The target is the excinuclease ATPase subunit from Campylobacterales.

Target sequence: MKKLVLAIFIAFGFTNLSAKDKILYLPISDVLNSKEAKEALDPNIKLSFGSGTKANIIAKNLQANKKTNSVNKSDEEACKWVLLSALKTFQDRAVKEGGTKVVNLTGYFKKQPYDSKDKFQCAVGSIMAGVTLRGDIAK

Starting nanobody, numbered sequentially along the chain: QLQLVESGGGLVQAGGSLRLSCTASGSVTNAGWFRQGPGKEREFVAYIVDSGGKTMYADSVKGRFTISRDNAKNTLYLQMNSLKSEDTAVYYCAAQKQDLDSDFVWGKGTRVTVSS

Predicted complex (target, then binder):
């Protein structure tokens, strides 16, 4: 009986830890192909996810950490908006630096990089969702 | 460093109105209002995402509250109409700077008390 009770508490504790600060891995293409992306993003500034893009880097190791509310919308909808916010911030910096590209876009939560060409990370808490990206400005 | 200062709170009778202001020390992007009632956790009220294009509201305030911003004054507003006793709370604004490497910053809050 004591061993069974302990197992039940461990299982509940594990699932509850995921519920407050869960990390989602979502398709980048669903966001970039959206109508909202067409309205929000600058089509003249190219965006490339994943490390290893060869380009003329003019500013590197930049980071954007953007947040939005996670209440009264799906996690996917919140994550779409916050990814767009982060990407637009990178594009605005590219314009300021005289660049034409944002490359090597990767996730970066709690000092842990996430290097993917097709998915992005989104952290969803009880009232806020967030995306942290690192990336480089290129010509 | 981004600083946010809320104002406009006070005592109001149920059914009344208040307008809250949040003045930022610089340009902001994603910004919104949250509140914490007595004995409750902080909860979402209203939010503006990027450039002021998308506004979002908690179900409990839809149709009664309106979020807006004046970018020339770096000021976020919350118009609160048809106030109820359940709206009694400390109201906080929160925002991010427009730049990369921006932190999400919270104001110190302004108190709203709705009497019956």
């Amino acid at each position: 009986m004591k061993k069974l009770v302990l197992a039940i508490f461990i299982a509940f504790g594990f699932t509850n830890l995921s519920a407050k600060d869960k990390i989602l891995y979502l398709p980048i293409s669903d966001v970039l192909n959206s109508k909202e992306a067409k309205e929000a993003l600058d089509p003249n500034i190219k965006l490339s996810f994943g490390s290893g893009t060869k380009a003329n880097i003019i500013a590197k190791n930049l980071q954007a950490n953007k947040k939005t509310n996670s209440v009264n919308k799906s996690d996917e909808e919140a994550c779409k908006w916050v990814l767009l916010s982060a990407l637009k911030t990178f594009q605005d910096r590219a314009v300021k630096e005289g660049g034409t590209k944002v490359v090597n876009l990767t996730g970066y939560f709690k000092k842990q990089p996430y290097d993917s060409k097709d998915k992005f990370q989104c952290a969803v808490g009880s009232i806020m969702a967030g995306v942290t990206l690192r990336g480089d400005i290129a010509k | 460093q981004l600083q946010l200062v809320e104002s406009g709170g006070g005592l109001v009778q149920a059914g009344g109105s208040l307008r809250l202001s949040c003045t930022a020390s610089g340009s902001v992007t994603n910004a919104g209002w949250f509140r914490q009632g007595p004995g409750k956790e902080r909860e979402f009220v209203a939010y503006i995402v990027d450039s002021g294009g998308k506004t979002m509201y908690a179900d409990s305030v839809k149709g009664r509250f309106t979020i807006s911003r004046d970018n020339a004054k770096n000021t976020l507003y919350l118009q609160m109409n048809s106030l109820k006793s359940e709206d009694t709370a400390v109201y906080y604004c929160a925002a991010q700077k427009q730049d990369l490497d921006s932190d999400f910053v919270w104001g110190k809050g302004t108190r709203v008390t709705v009497s019956s």

All structures here are predicted, and every effect on binding is judged from those models rather than measured.

The first design carries D101N, and predicted affinity is essentially unchanged. Binder Asp101 hydrogen-bonds to target Gln63 backbone to backbone, a link that Asn preserves. Asn adds a bond to the Gln63 backbone, while binder Asp99 and Ser102 lose theirs to target Lys66, so gain and loss may cancel. The starting sequence remains the working design.

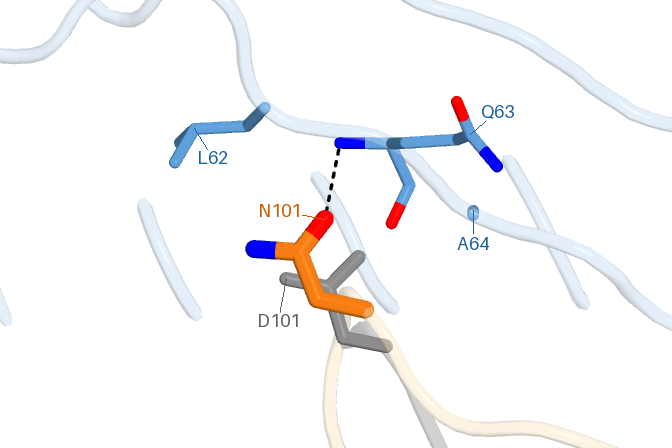
D101N beside target Leu62, Gln63 and Ala64, with the old side chain in gray, the new one in orange and target residues in blue. The close-ups each come from a single predicted structure, whose polar contacts are dashed; the text goes by what most predictions agree on, which may be fewer bonds.

With T29D and Y47F together, predicted affinity is higher. Binder Thr29 only grazes target Lys66, whereas Asp forms a salt bridge with it. At binder position 47, Phe gives up the tyrosine's hydrogen bond to the backbone of target Lys67 but keeps the ring against Thr68, Asn69 and Met128. The new charge pair is a plausible source of the gain, though neither mutation is tested alone. Both enter the working design.

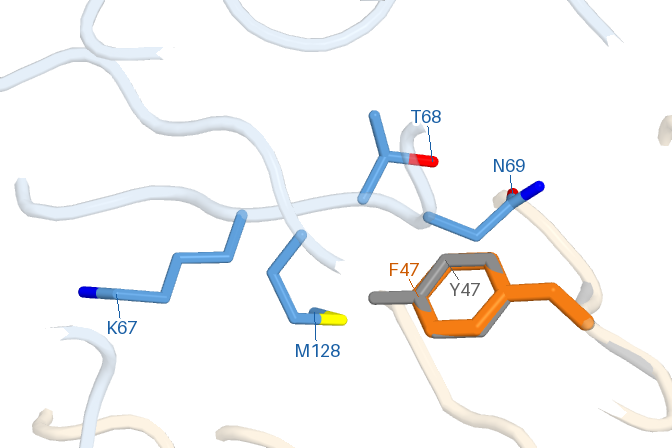
Y47F near target Lys67, Thr68, Asn69 and Met128, with the old binder superposed on the new pose.

L100F leaves the nanobody about as likely to bind, by the model. Binder Leu100 sits between a target strand (Leu62, Gln63, Ala64) and a helix (Thr89, Phe90, Arg93), and Phe reaches the same residues. The site seems to accept either hydrophobic side chain without rewarding extra bulk. Binder Asp29 also picks up a hydrogen bond to target Ser85, to no net benefit, and Leu100 stays.

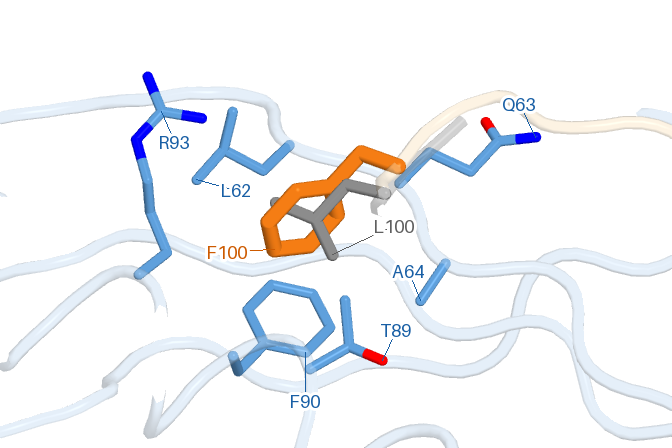
L100F among target Leu62, Gln63, Ala64, Thr89, Phe90 and Arg93.

V49I raises predicted affinity. Binder Val49 is only in marginal contact with target Thr68 and Trp81, and Ile, longer by a methylene, rests against both. Filling that space between strand and helix probably explains the gain, which comes even though binder Met56 loses contact with target Asn72. Ile49 is carried forward.

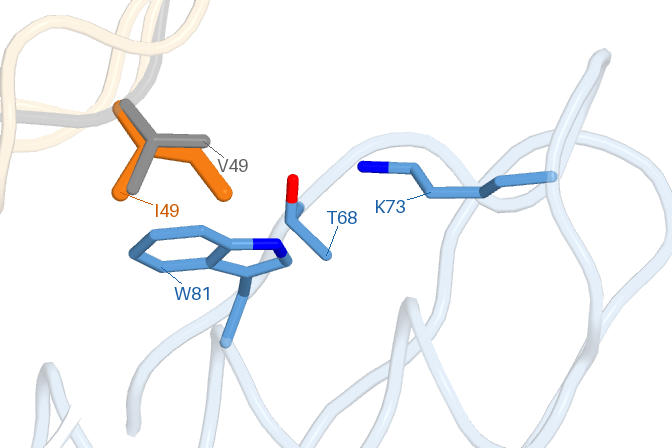
V49I with target Thr68, Lys73 and Trp81.

The next design pairs I49V with S102A and is less likely to bind, by the model. Back at Val, binder residue 49 loses target Trp81 and hardly reaches Thr68. Binder Ser102 only brushes target Asn65 and Lys66, and Ala retains a faint contact with Asn65. Undoing the previous gain is the simplest reading, although a cost from Ala102 cannot be excluded. Neither mutation is kept.

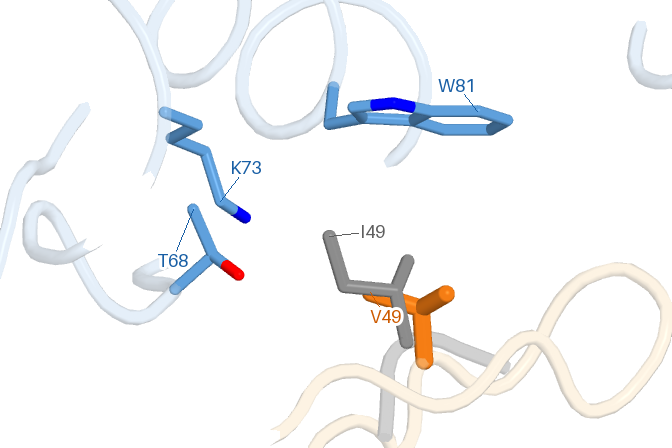
I49V with target Thr68, Lys73 and Trp81.

Combining N30E, F47L and L100Y makes predicted affinity far lower. The model cannot place this nanobody reliably, so we can reason only from the old contacts. Binder Asn30 hydrogen-bonds to target Ser85 and the Lys67 backbone, an arrangement that a longer, charged Glu may not reproduce. Leu47 takes away the ring lying on target Thr68, Asn69 and Met128, and Tyr100 brings a hydroxyl to the site between strand and helix. Any of these could be responsible, and the working design stands.

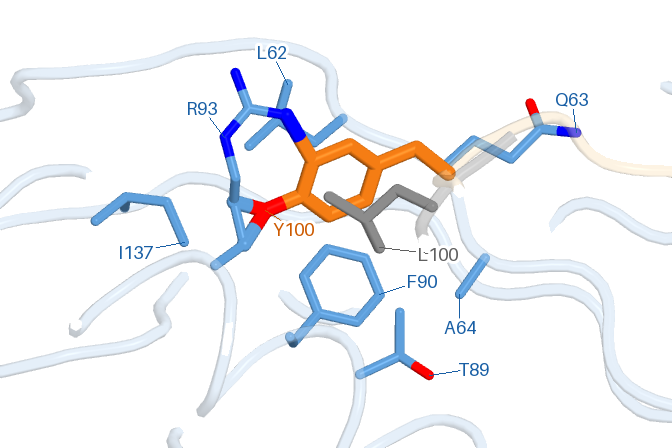
L100Y with target Leu62, Gln63, Ala64, Thr89, Phe90 and Arg93.

D99L, on its own, leaves the design far less likely to bind, by the model. In the working design, binder Asp99 makes only glancing contact with target Lys66 and Thr89, and the variant has no dependable pose, so the contacts do not explain a loss this large. An acid may suit the nearby basic residues of the target, or help shape the loop that presents binder Leu100. Asp99 is retained.

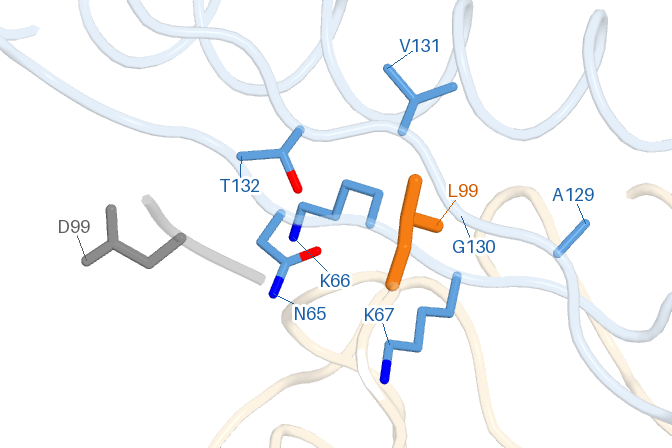
D99L superposed on the earlier pose, with target Asn65 to Lys67 and Ala129 to Thr132.

For D29E, F47Y and L100D together, predicted affinity is much lower. The binding mode becomes uncertain. Glu29 keeps the charge that pairs with target Lys66 but changes its reach, and Tyr47 restores a residue that the starting nanobody accommodates. My main suspect is Asp100, since burying a carboxylate beside target Leu62, Ala64 and Phe90 should be costly, but this design does not isolate it. All three are dropped.

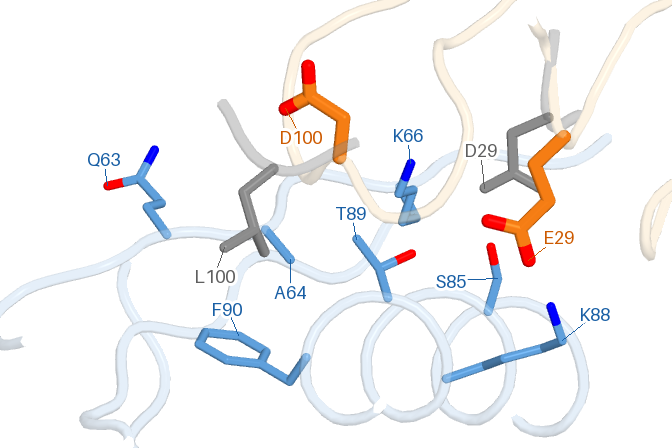
L100D and D29E superposed on the earlier pose, with target Gln63, Ala64, Lys66, Ser85, Thr89 and Phe90.

D50W makes no appreciable difference to predicted affinity. Neither Asp nor Trp at binder position 50 holds a consistent contact with the target here, which may be why so drastic a change in size and charge goes unnoticed. The working design keeps Asp50.

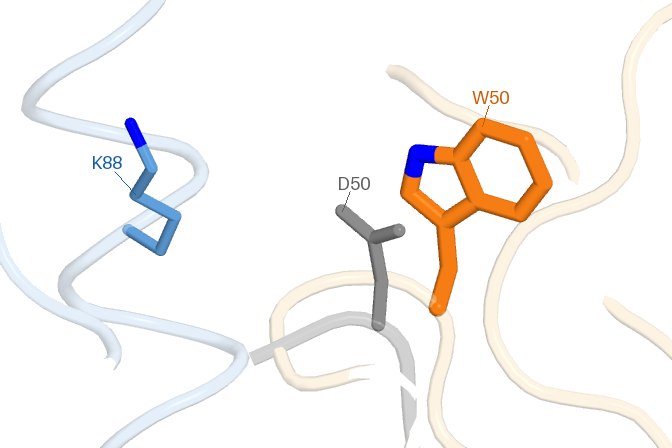
D50W and target Lys88.

A design with F47I and K54D is far less likely to bind, by the model, which finds no convincing placement for it. Binder Lys54 forms a salt bridge with target Glu77 and lies against Trp81, so Asp would put like charges near each other. Ile47 would replace the flat ring on target Thr68, Asn69 and Met128 with a smaller, branched group. The two effects cannot be separated, and neither mutation is adopted.

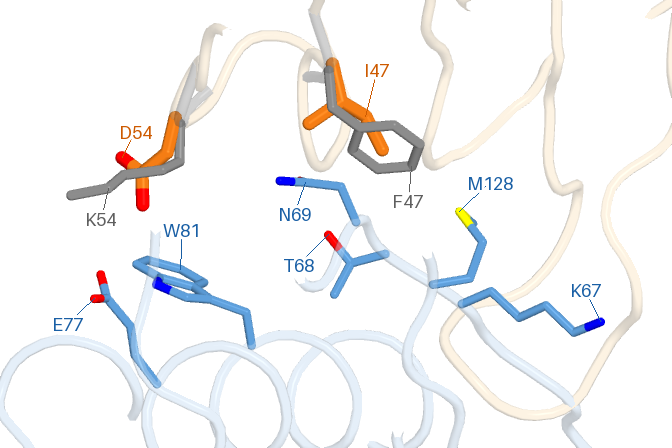
F47I and K54D superposed on the earlier pose, with target Thr68, Asn69, Glu77, Trp81 and Met128.

With F104M, predicted affinity is higher. Met at binder position 104 touches the same target residues as Phe, Lys67 and Met128, but its surroundings change. Binder Asp103 gains a hydrogen bond to target Asn65, and binder Trp106 comes into contact with Met128 as Phe47 lets go of it. The slimmer, more flexible side chain may allow this stretch of the nanobody to settle closer. Met104 joins the working design.

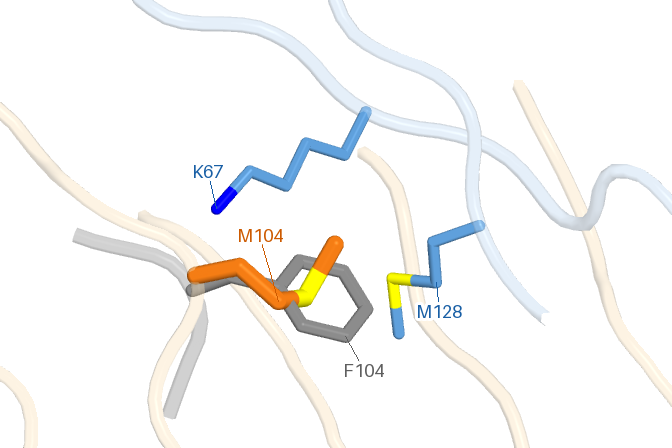
F104M with target Lys67 and Met128.

Introducing F47I, D50E and L100W lowers predicted affinity sharply, and no trustworthy pose results. Binder Asp50 has no stable target contact to lose, which points suspicion at the other mutations. Ile47 removes the ring from target Thr68 and Asn69, and Trp100 may be too large for a site that takes Leu or Phe. Both explanations are inferences, and the working design is unchanged.

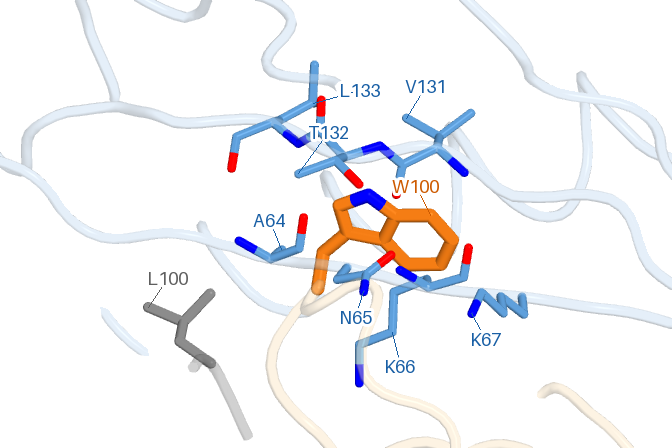
L100W superposed on the earlier pose, with target Ala64 to Lys67 and Val131 to Leu133.

After D99E, predicted affinity holds about level. In the current working design, binder Asp99 forms a salt bridge with target Arg93, and the longer Glu pairs with target Lys96 instead. Set beside the Leu variant, this exchange suggests that an acid matters here more than its exact partner. Asp99 stays.

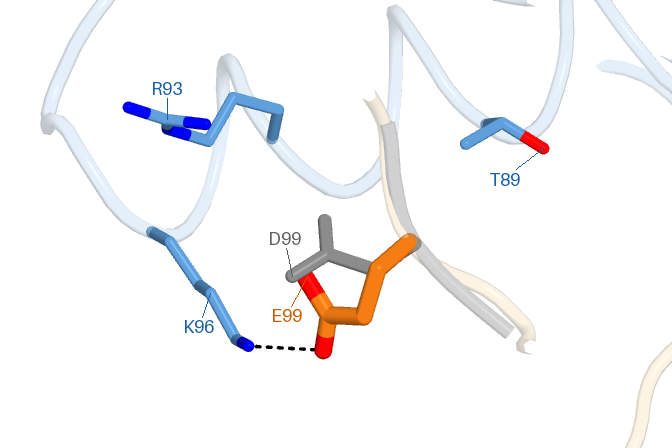
D99E with target Thr89, Arg93 and Lys96.

D29H, D99Q and L100Q give a design that is much less likely to bind, by the model. Its position on the target is unresolved. The mutations remove the binder acids that pair with target Lys66 and Arg93, and put a polar amide where Leu100 meets target Leu62 and Phe90. Lost charge pairing and poorer hydrophobic burial could both contribute. None of the three is carried forward.

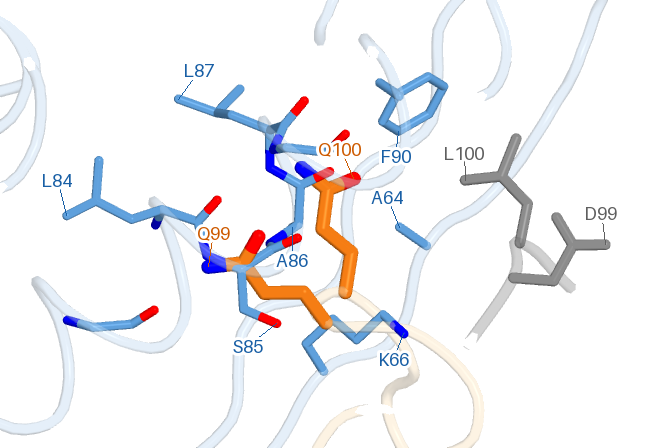
L100Q and D99Q superposed on the earlier pose, with target Ala64, Lys66, Trp81, Leu84 to Lys88 and Phe90.

With I49V, D50W and K54T together, predicted affinity is higher. Binder Trp50 now lies along the target helix, against Trp81, Leu84, Ser85 and Lys88, where Asp50 has no lasting contact. Binder Val49 and Thr54 both maintain contact with Trp81, although the salt bridge from Lys54 to target Glu77 is gone. Recall that D50W alone is neutral and that Val49 trails Ile when Asp50 is present. The smaller neighbours may give the indole room to reach the helix, but Met104 has also arrived since those designs, so no single mutation can take the credit. All three are kept.

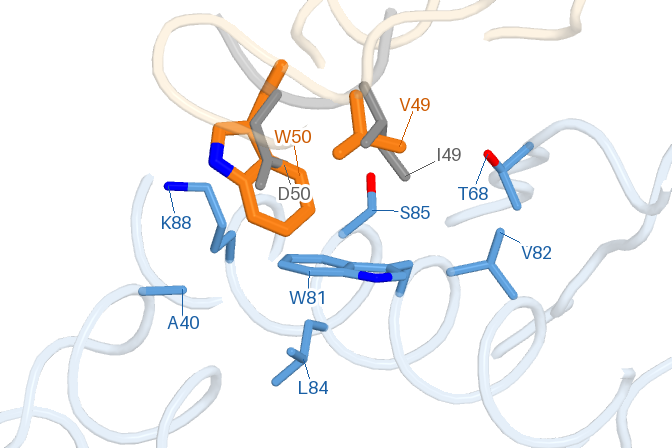
D50W and I49V with target Thr68, Trp81, Leu84, Ser85 and Lys88.

This design ranks best in the series. It differs from the start by T29D, Y47F, D50W, K54T and F104M, its predicted affinity is far higher, and its interface is modelled with confidence.

Final sequence: QLQLVESGGGLVQAGGSLRLSCTASGSVDNAGWFRQGPGKEREFVAFIVWSGGTTMYADSVKGRFTISRDNAKNTLYLQMNSLKSEDTAVYYCAAQKQDLDSDMVWGKGTRVTVSS

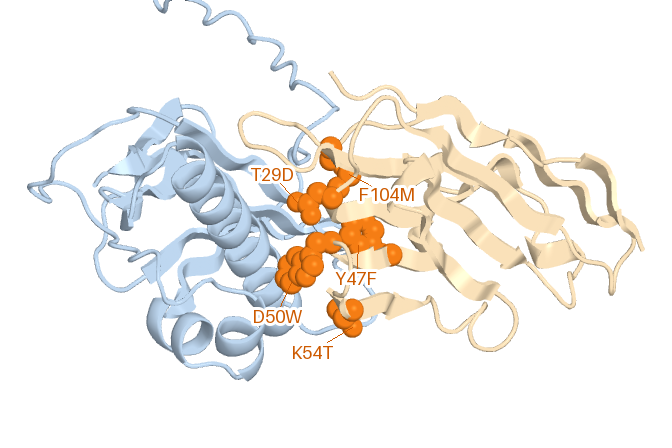
The whole final complex, with the target in pale blue, the binder in pale orange and the side chains that differ from the start as orange spheres.

The predictions favor a binder that follows the target strand from Leu62 to Asn69 with hydrogen bonds and covers the adjacent helix with nonpolar side chains. Binder Asn30 and Gln96 bond to that strand's backbone, while the main chain of binder residues 97, 99 and 101 engages target Lys66 and Gln63. Between strand and helix, binder position 100 does well with Leu or Phe. Acids suit binder positions 29 and 99, near target Lys66 and Arg93.

Around target Trp81, the models prefer binder Trp50 accompanied by Val49 and Thr54, or Ile at 49 when Asp50 and Lys54 remain. They also favor an aromatic ring at binder position 47, over target Thr68 and Asn69, and Met at 104, which joins binder Phe34 and Trp106 around target Met128.

The clearest thing to avoid is Leu in place of the acid at binder position 99. Polar residues, Tyr or Trp at 100, aliphatic residues at 47, Glu at 30, Asp at 54, and Glu or His at 29 also deserve caution, though they appear only in combinations, so their individual shares of the predicted losses are unknown.